# Mutating a nanobody against a PepSY-like protein

The target is a beta-lactamase-inhibitor-like PepSY-like domain-containing protein from Methylobacter, or possibly one domain of it. Its binding site spans strands, loops and helices, mixing hydrophobic and charged side chains.

Target sequence: MRKYFLNLIFAIWAISSISVNAELLTKESIPEKIMTEIYKRHPDALKIKAEQKKHFGQELYAIYIKEGENNLIEFYRPTGHFFVSGEKIEGFKMLPPEVEDNLKTAFTTYEIKEAILIPNPNGSGEEYDLSVDSSGNTYSVSVSGKGNIIKKVRY

Starting nanobody (VHH): EVQLQASGGGLVQAGGSLRLSCAASGSISNFYKRAWYRQSPGKERELVAKSFFGRTSYADSVKGRFTISNDAAKNTVDLQMNSLKPEDTAVYYCNARGPGRTDDGSIIISVWGQGTQVTVSS

Computed backbone of the complex, before any changes:
Amino acid sequence: MRKYFLNLIFAIWAISSISVNAELLTKESIPEKIMTEIYKRHPDALKIKAEQKKHFGQELYAIYIKEGENNLIEFYRPTGHFFVSGEKIEGFKMLPPEVEDNLKTAFTTYEIKEAILIPNPNGSGEEYDLSVDSSGNTYSVSVSGKGNIIKKVRY
Amino acid sequence: EVQLQASGGGLVQAGGSLRLSCAASGSISNFYKRAWYRQSPGKERELVAKSFFGRTSYADSVKGRFTISNDAAKNTVDLQMNSLKPEDTAVYYCNARGPGRTDDGSIIISVWGQGTQVTVSS
């Protein structure tokens, strides 16, 4: 009885650890089409990490690519097609200062969980997709370089 | 293909000044981020100064002493380093990032320069 209980606990823990680590995908769980496109674009990539996350109003594969000293993010659609490259913003002080005022207007309460810069060559070049939690919901909030909310999508 | 080359490093006494320059082989006028990093032996590379859509920021250890700037005429990203301390001894690296497009979507172009050694003696 003790051996079977210990084995069950370890099996449950291993399953739980696998579920927790599902935030970071193994290479085997990344669609082959995505891996093909990454190595075609980045033949010298050293490390590749992936997760599925909500950004831009949709589920995406976020692929973190280390190539030399470059730490790049590429987003792919669930179909495996390339969507866009982005830069994760470390510390929200780099966001346009009007973002907090505009979020307070749009949400009663909120927490910014993540901010992704998407450089837009056809506009000001400064656009963000924010992952925002509010009242038990998660939102994709696109903002301009001036902090104006362009689009708000509830997941 | 844009390439970056950092220069201006050297040996200087504490309290002295140096100006680092990062020359680009092609136009970086559309690049949204220009940065200087440094790496001391046995440490990870750390951000020193950044220009991000024209907004500058600095590591706490260099605020008031270092200034990042662009020289559009020379197509360079410069770091003026004043009141140098022995703790500023490191290899300094420049980095620039800008937007690009592919047939499928937008990409980020990110380029690093070779390092330049700065040594500050007591």
């Amino acid at each position: 009885m003790r051996k079977y209980f210990l084995n069950l606990i370890f099996a449950i823990w291993a399953i739980s650890s696998i579920s927790v680590n599902a935030e970071l995908l193994t290479k085997e769980s990344i669609p082959e089409k995505i891996m093909t496109e990454i190595y075609k674009r980045h033949p010298d990539a050293l490390k590749i990490k992936a997760e599925q996350k909500k950004h831009f109003g949709q589920e995406l594969y976020a692929i973190y690519i280390k190539e030399g000293e470059n730490n790049l993010i590429e987003f792919y659609r669930p179909t495996g097609h390339f969507f866009v490259s982005g830069e994760k913003i470390e510390g929200f002080k780099m966001l346009p200062p009007e973002v907090e005022d505009n979020l307070k207007t749009a949400f009663t309460t909120y927490e910014i969980k993540e901010a992704i810069l998407i450089p837009n060559p056809n506009g000001s070049g400064e656009e963000y997709d924010l992952s925002v939690d509010s009242s038990g919901n998660t939102y994709s909030v696109s903002v301009s370089g001036k902090g104006n909310i362009i689009k708000k999508v509830r997941y | 293909e844009v390439q970056l080359q950092a220069s201006g490093g050297g040996l200087v006494q504490a309290g002295g000044s140096l100006r680092l320059s990062c020359a680009a082989s092609g136009s970086i006028s559309n690049f949204y981020k220009r940065a200087w990093y440094r790496q001391s032996p046995g440490k990870e590379r750390e951000l020193v100064a950044k220009s991000f859509f024209g907004r500058t920021s600095y590591a706490d250890s260099v605020k008031g002493r270092f200034t990042i700037s662009n020289d559009a005429a020379k197509n360079t990203v410069d770091l003026q380093m004043n009141s140098l301390k022995p703790e500023d001894t490191a290899v300094y690296y420049c980095n620039a990032r800008g937007p690009g497009r592919t047939d499928d979507g937008s990409i980020i172009i990110s380029v690093w320069g070779q390092g330049t050694q700065v040594t500050v003696s007591s």

Numbering runs sequentially along each chain, without an antibody scheme. Initially, the binder's CDR1 meets target E87, L117 and P119, CDR2 lies around target M94, and CDR3 follows the strand containing target S85.

All structures and outcomes here are computed, and none has been checked by experiment. Each variant is made from, and compared with, the best design so far, called the parent sequence. Mutations always refer to the binder.

## K33R

What happens when arginine replaces this CDR1 lysine? K33R is predicted to be very harmful. The lysine forms a salt bridge with target E87, whereas the variant cannot be placed reliably on the target. The charge is retained, so the contacts do not explain the loss in this background.

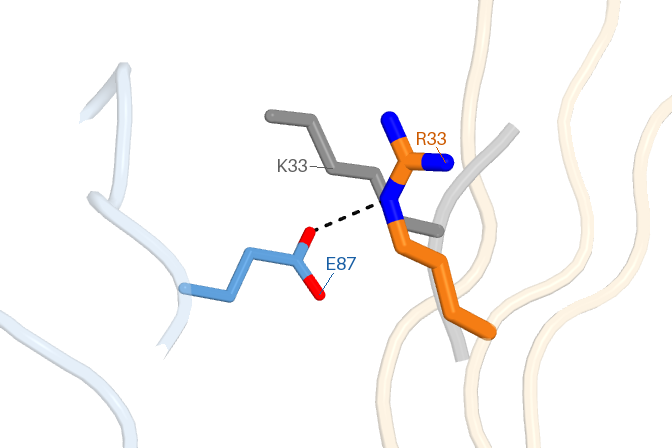
K33R beside target E87, with the old side chain in gray, the new one in orange and target residues in blue. These views use one predicted model apiece and draw its polar contacts as dashes; the text counts only contacts that most of the models share.

## F52Y/S106N/I108V

How do these CDR2 and CDR3 mutations fare together? The combination is predicted to be strongly harmful. In the parent sequence, F52 rests against target M94 and L117, S106 shares a backbone hydrogen bond with target S85, and I108 covers target S85, G86, E87 and P119. No dependable complex emerges, and no single mutation can be blamed.

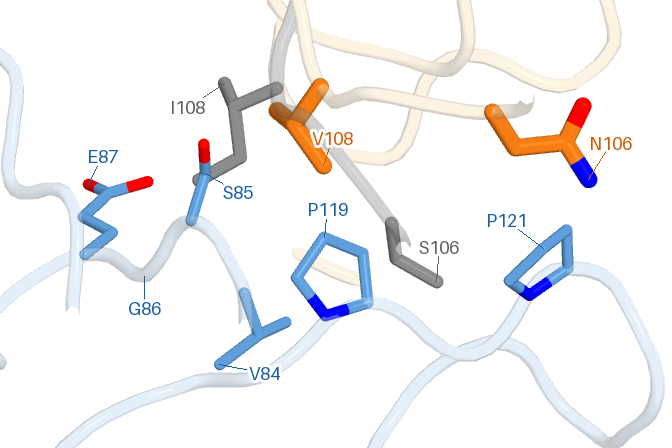
I108V and S106N, overlaid on the parent pose near target S85, G86, E87 and P119.

## F52L

What does leucine do at this CDR2 position? F52L is predicted to be helpful and enters the parent sequence. Leucine keeps the contact with target M94 but loses L117. Binder R55 gains hydrogen bonds to target Y128 and the M94 backbone, and binder S57 now meets M94 too. The smaller side chain may let the loop settle around the methionine.

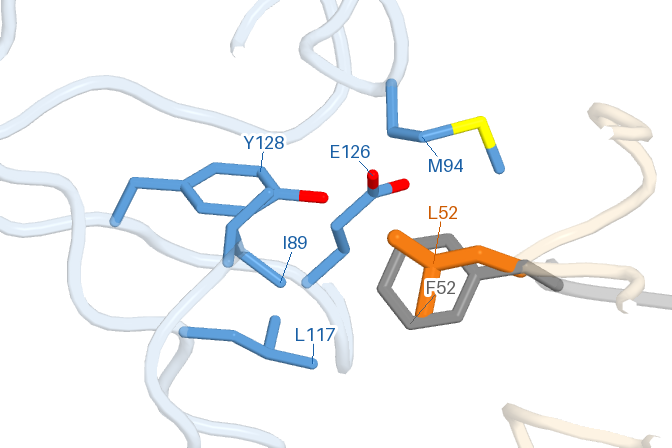
F52L among target I89, M94, L117 and Y128.

## Y32N/K33Q/S106T

What comes of changing CDR1 and CDR3 together? This set is predicted to be severely harmful, leaving no trustworthy pose. It removes the tyrosine and the positive charge that engage target E87, and adds branching at the backbone link to target S85. The CDR1 losses are plausible causes, though not isolated here.

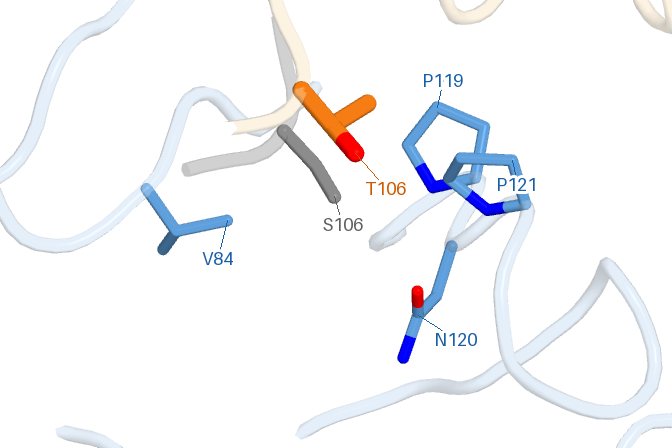
S106T, superimposed on the parent pose near target V84, P119, N120 and P121.

## R101N

How does asparagine compare with arginine here in CDR3? R101N is predicted to be harmful. The arginine's hydrogen bond to target N122 disappears, and asparagine finds no lasting partner, perhaps because it is too short. Binder I107 gains contact with target R41, while binder I108 loses target E87.

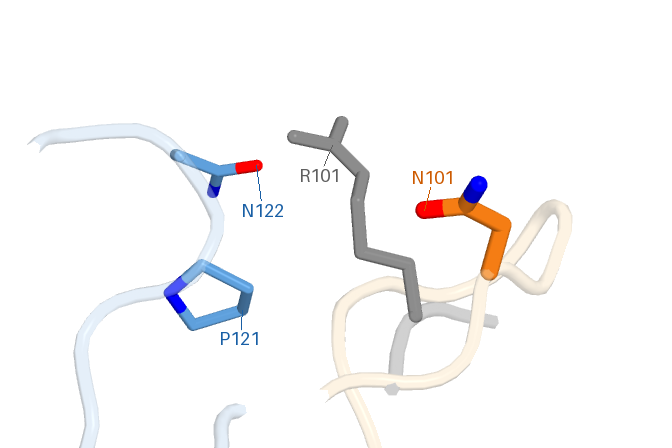
R101N beside target P121 and N122.

## Y32S

What if this CDR1 tyrosine becomes serine? The change is predicted to be very harmful. Tyrosine lies against target L117 and P119 while hydrogen bonding to E87. Serine probably cannot span that surface, and the variant has no reliable placement.

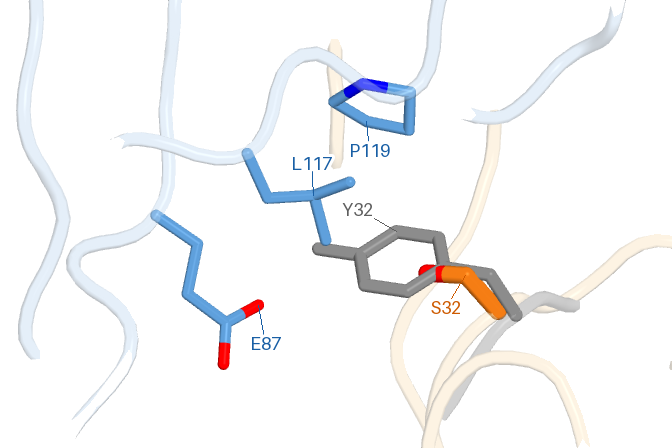
Y32S, laid onto the parent pose with target E87, L117 and P119.

## N30S/S57D/G98A

What follows from a mutation in each CDR? Together they are predicted to be helpful, and all are carried forward. In CDR2, D57 keeps serine's contact with target M94 and adds a salt bridge to target K93, although binder K63 now sits near that like charge. Binder positions 30 and 98 make no persistent contact before or after. The salt bridge is a tempting explanation, but its share is unknown.

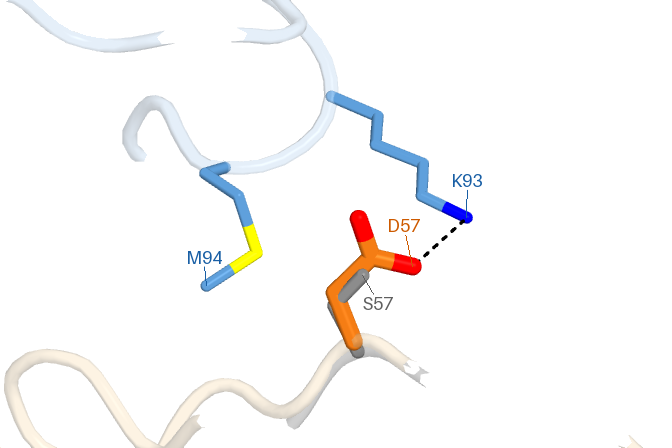
S57D beside target K93 and M94.

## R101Y

How does an aromatic residue fare at this CDR3 position? R101Y is predicted to be harmless but brings no gain, so it is not kept. In this parent sequence, arginine only grazes target N122, and tyrosine similarly brushes target N120. There seems to be little contact left to lose.

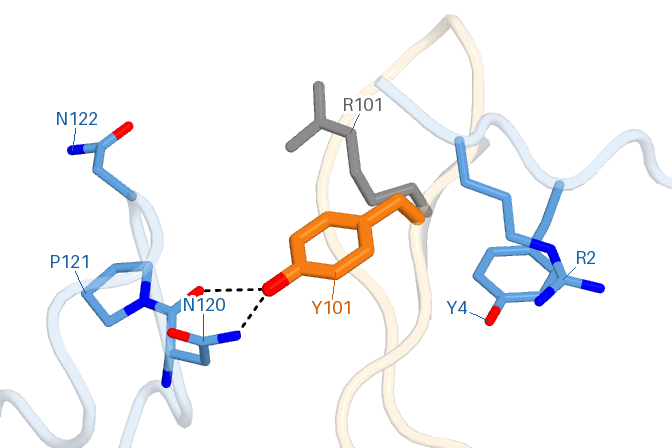
R101Y near target N120, P121 and N122.

## Y32T

What about threonine in place of the CDR1 tyrosine? Y32T is predicted to be highly harmful, with no convincing bound arrangement. Threonine offers a hydroxyl and a methyl group, but probably lacks the reach to bond with target E87 while covering L117 and P119.

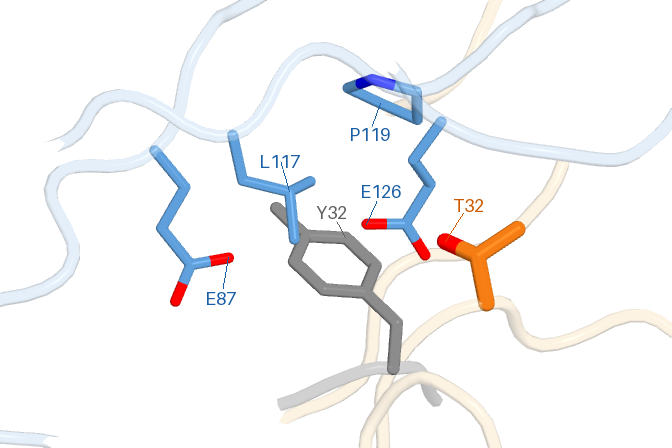
Y32T with target E87, L117, P119 and E126.

## L52V

What happens if this CDR2 side chain shrinks further? Valine is predicted to be harmless, leaving the design about level, and leucine stays. Both touch target M94, and binder F53 picks up target P119. Either aliphatic side chain appears sufficient.

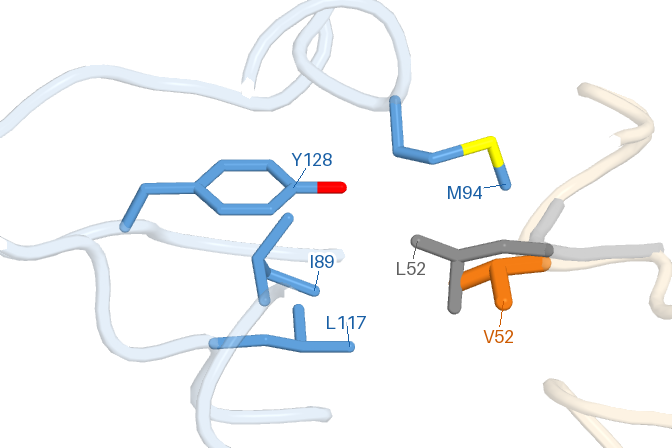
L52V among target I89, M94, L117 and Y128.

## K33R in the current background

How does this CDR1 swap behave in the present parent sequence? Here K33R is predicted to be helpful, and it is adopted. Arginine preserves the salt bridge to target E87. Binder R97 exchanges a hydrogen bond to the backbone of target N71 for another to that residue, and both R97 and binder I108 gain target L72. Binder R45 loses target E69, and binder S110 loses its hydrogen bond to target N70. The mutations adopted since the earlier K33R variant may have created a geometry that suits arginine.

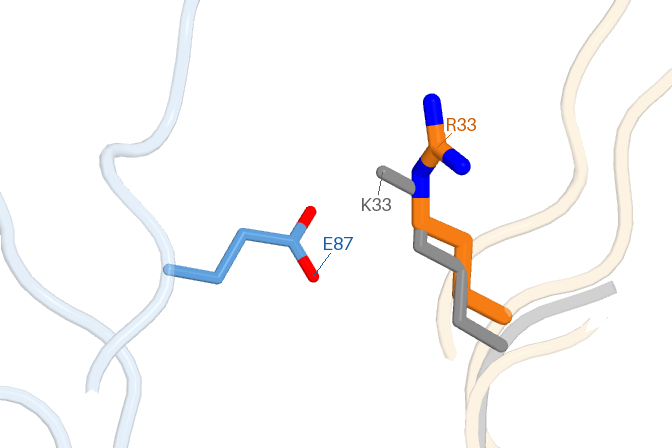
K33R next to target E87.

## G105T

What does adding a side chain to this CDR3 glycine do? G105T is predicted to be very harmful. Glycine skims target F82, and threonine lightly touches F82 and R41. Binder P99 gains target P121, and binder D104 moves away from the like charge of target E37. These contacts do not explain the drop; the loop may need glycine's flexibility.

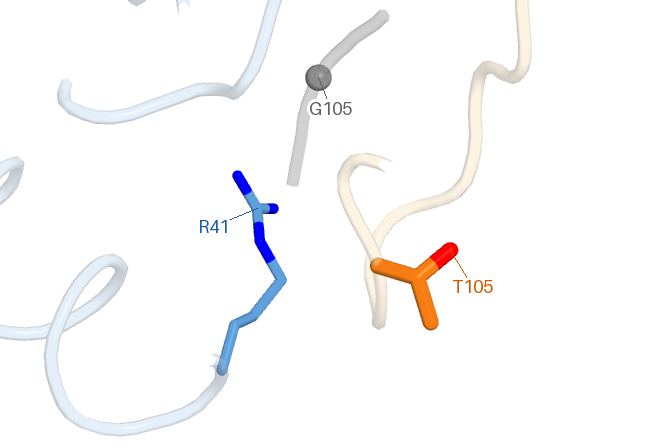
G105T near target R41, with the parent binder laid onto the variant's pose.

## Y32S in the current background

How does serine fare with R33 as its CDR1 neighbor? Y32S is again predicted to be strongly harmful. The tyrosine that engages target E87, L117 and P119 is gone, and the pose becomes uncertain. The adjacent arginine apparently cannot compensate.

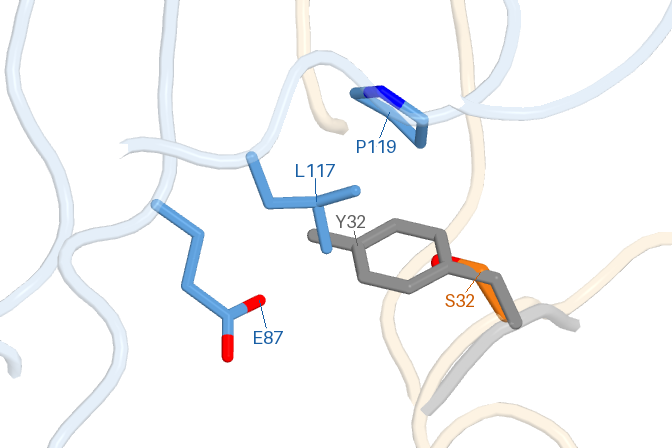
Y32S, overlaid on the parent pose beside target E87, L117 and P119.

## D57W

What if tryptophan replaces this CDR2 aspartate? The swap is predicted to be harmless, with no advantage, so D57 remains. Tryptophan keeps contact with target M94 but gives up the salt bridge to target K93, while binder K63 no longer crowds that lysine. These effects may cancel, and the salt bridge looks dispensable.

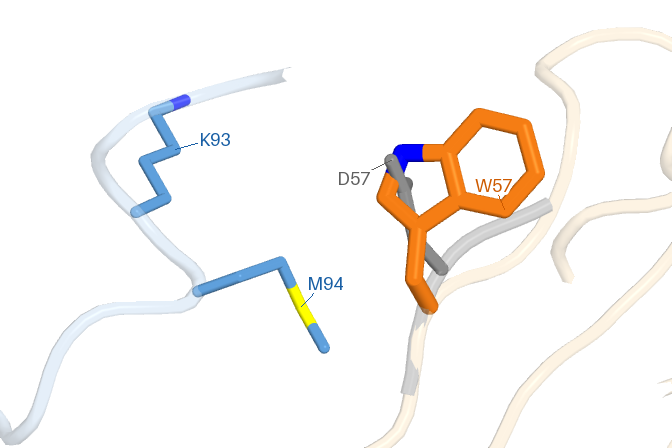
D57W beside target K93 and M94.

## R55G

What results from removing this CDR2 side chain? R55G is predicted to be severely harmful. Arginine lies along target M94, L95 and P96 and hydrogen bonds to Y128 and the M94 backbone. With glycine, no credible complex appears, suggesting that arginine anchors the loop.

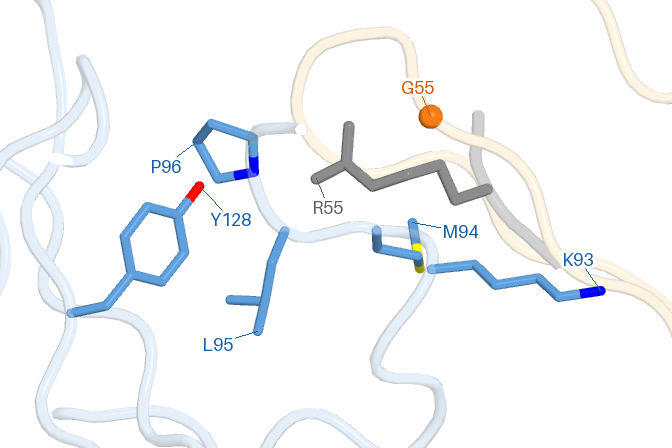
R55G, superimposed on the parent pose near target M94, L95, P96 and Y128.

## Y32F/F53T/R55S

How do these CDR1 and CDR2 mutations combine? They are predicted to be very harmful, and the binder's placement is unresolved. Y32F removes the hydroxyl that bonds to target E87, F53T removes a ring resting on target L117, P119 and E126, and R55S shortens the side chain reaching target Y128. Losing R55 might suffice, given R55G, but the effects are not separated.

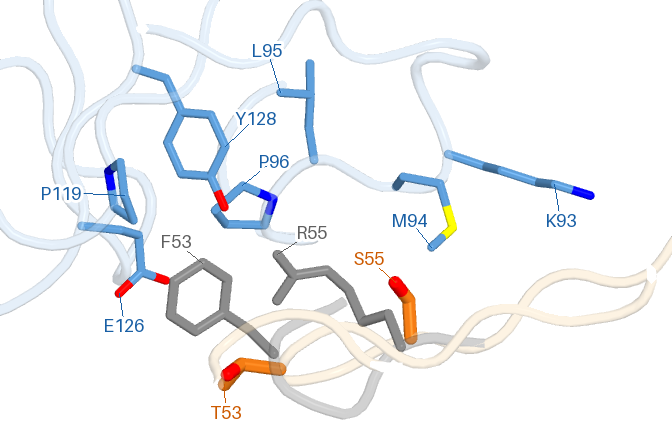
R55S and F53T, laid onto the parent pose near target M94, P119, E126 and Y128.

## P99Y

What does tyrosine do in place of this CDR3 proline? P99Y is predicted to be highly harmful. Proline sits against target P119 and N120. Tyrosine keeps P119 and trades N120 for G125, hydrogen bonding to its backbone, while binder S106 gains target P121. Proline's restraint on the loop may matter more than these new contacts.

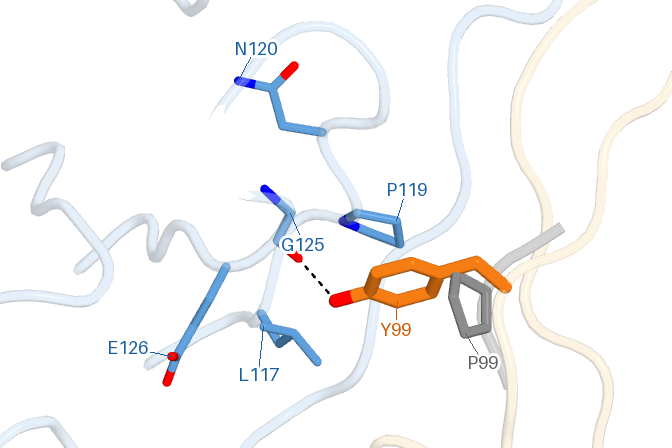
P99Y among target L117, P119, N120 and G125.

## The resulting design and the target's preferences

The best design carries N30S/K33R/F52L/S57D/G98A. Its interface is confidently modelled and is predicted to be far better than the starting one.

Final sequence: EVQLQASGGGLVQAGGSLRLSCAASGSISSFYRRAWYRQSPGKERELVAKSLFGRTDYADSVKGRFTISNDAAKNTVDLQMNSLKPEDTAVYYCNARAPGRTDDGSIIISVWGQGTQVTVSS

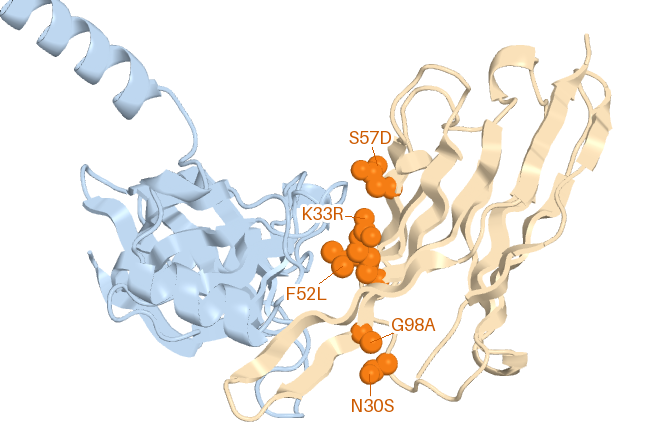
The whole final complex, with the target in pale blue, the binder in pale orange and side chains that differ from the start as orange spheres.

The predictions favor a binder that surrounds target E87 with a tyrosine at position 32 and positive charges at 33 and 97, with the choice of lysine or arginine at 33 depending on the background. Around target M94, they favor binder R55 and an aliphatic residue, leucine or valine, at 52, while 57 accepts aspartate or tryptophan. Binder F53 and I108 provide hydrophobic cover near target P119, and the backbone of binder S106 pairs with target S85, though none of these is mutated alone.

The predictions argue against small polar residues at binder position 32, removing R55, or placing asparagine at 101. They also favor keeping P99 and G105 in CDR3, where the bulkier replacements add contacts yet make the design much worse.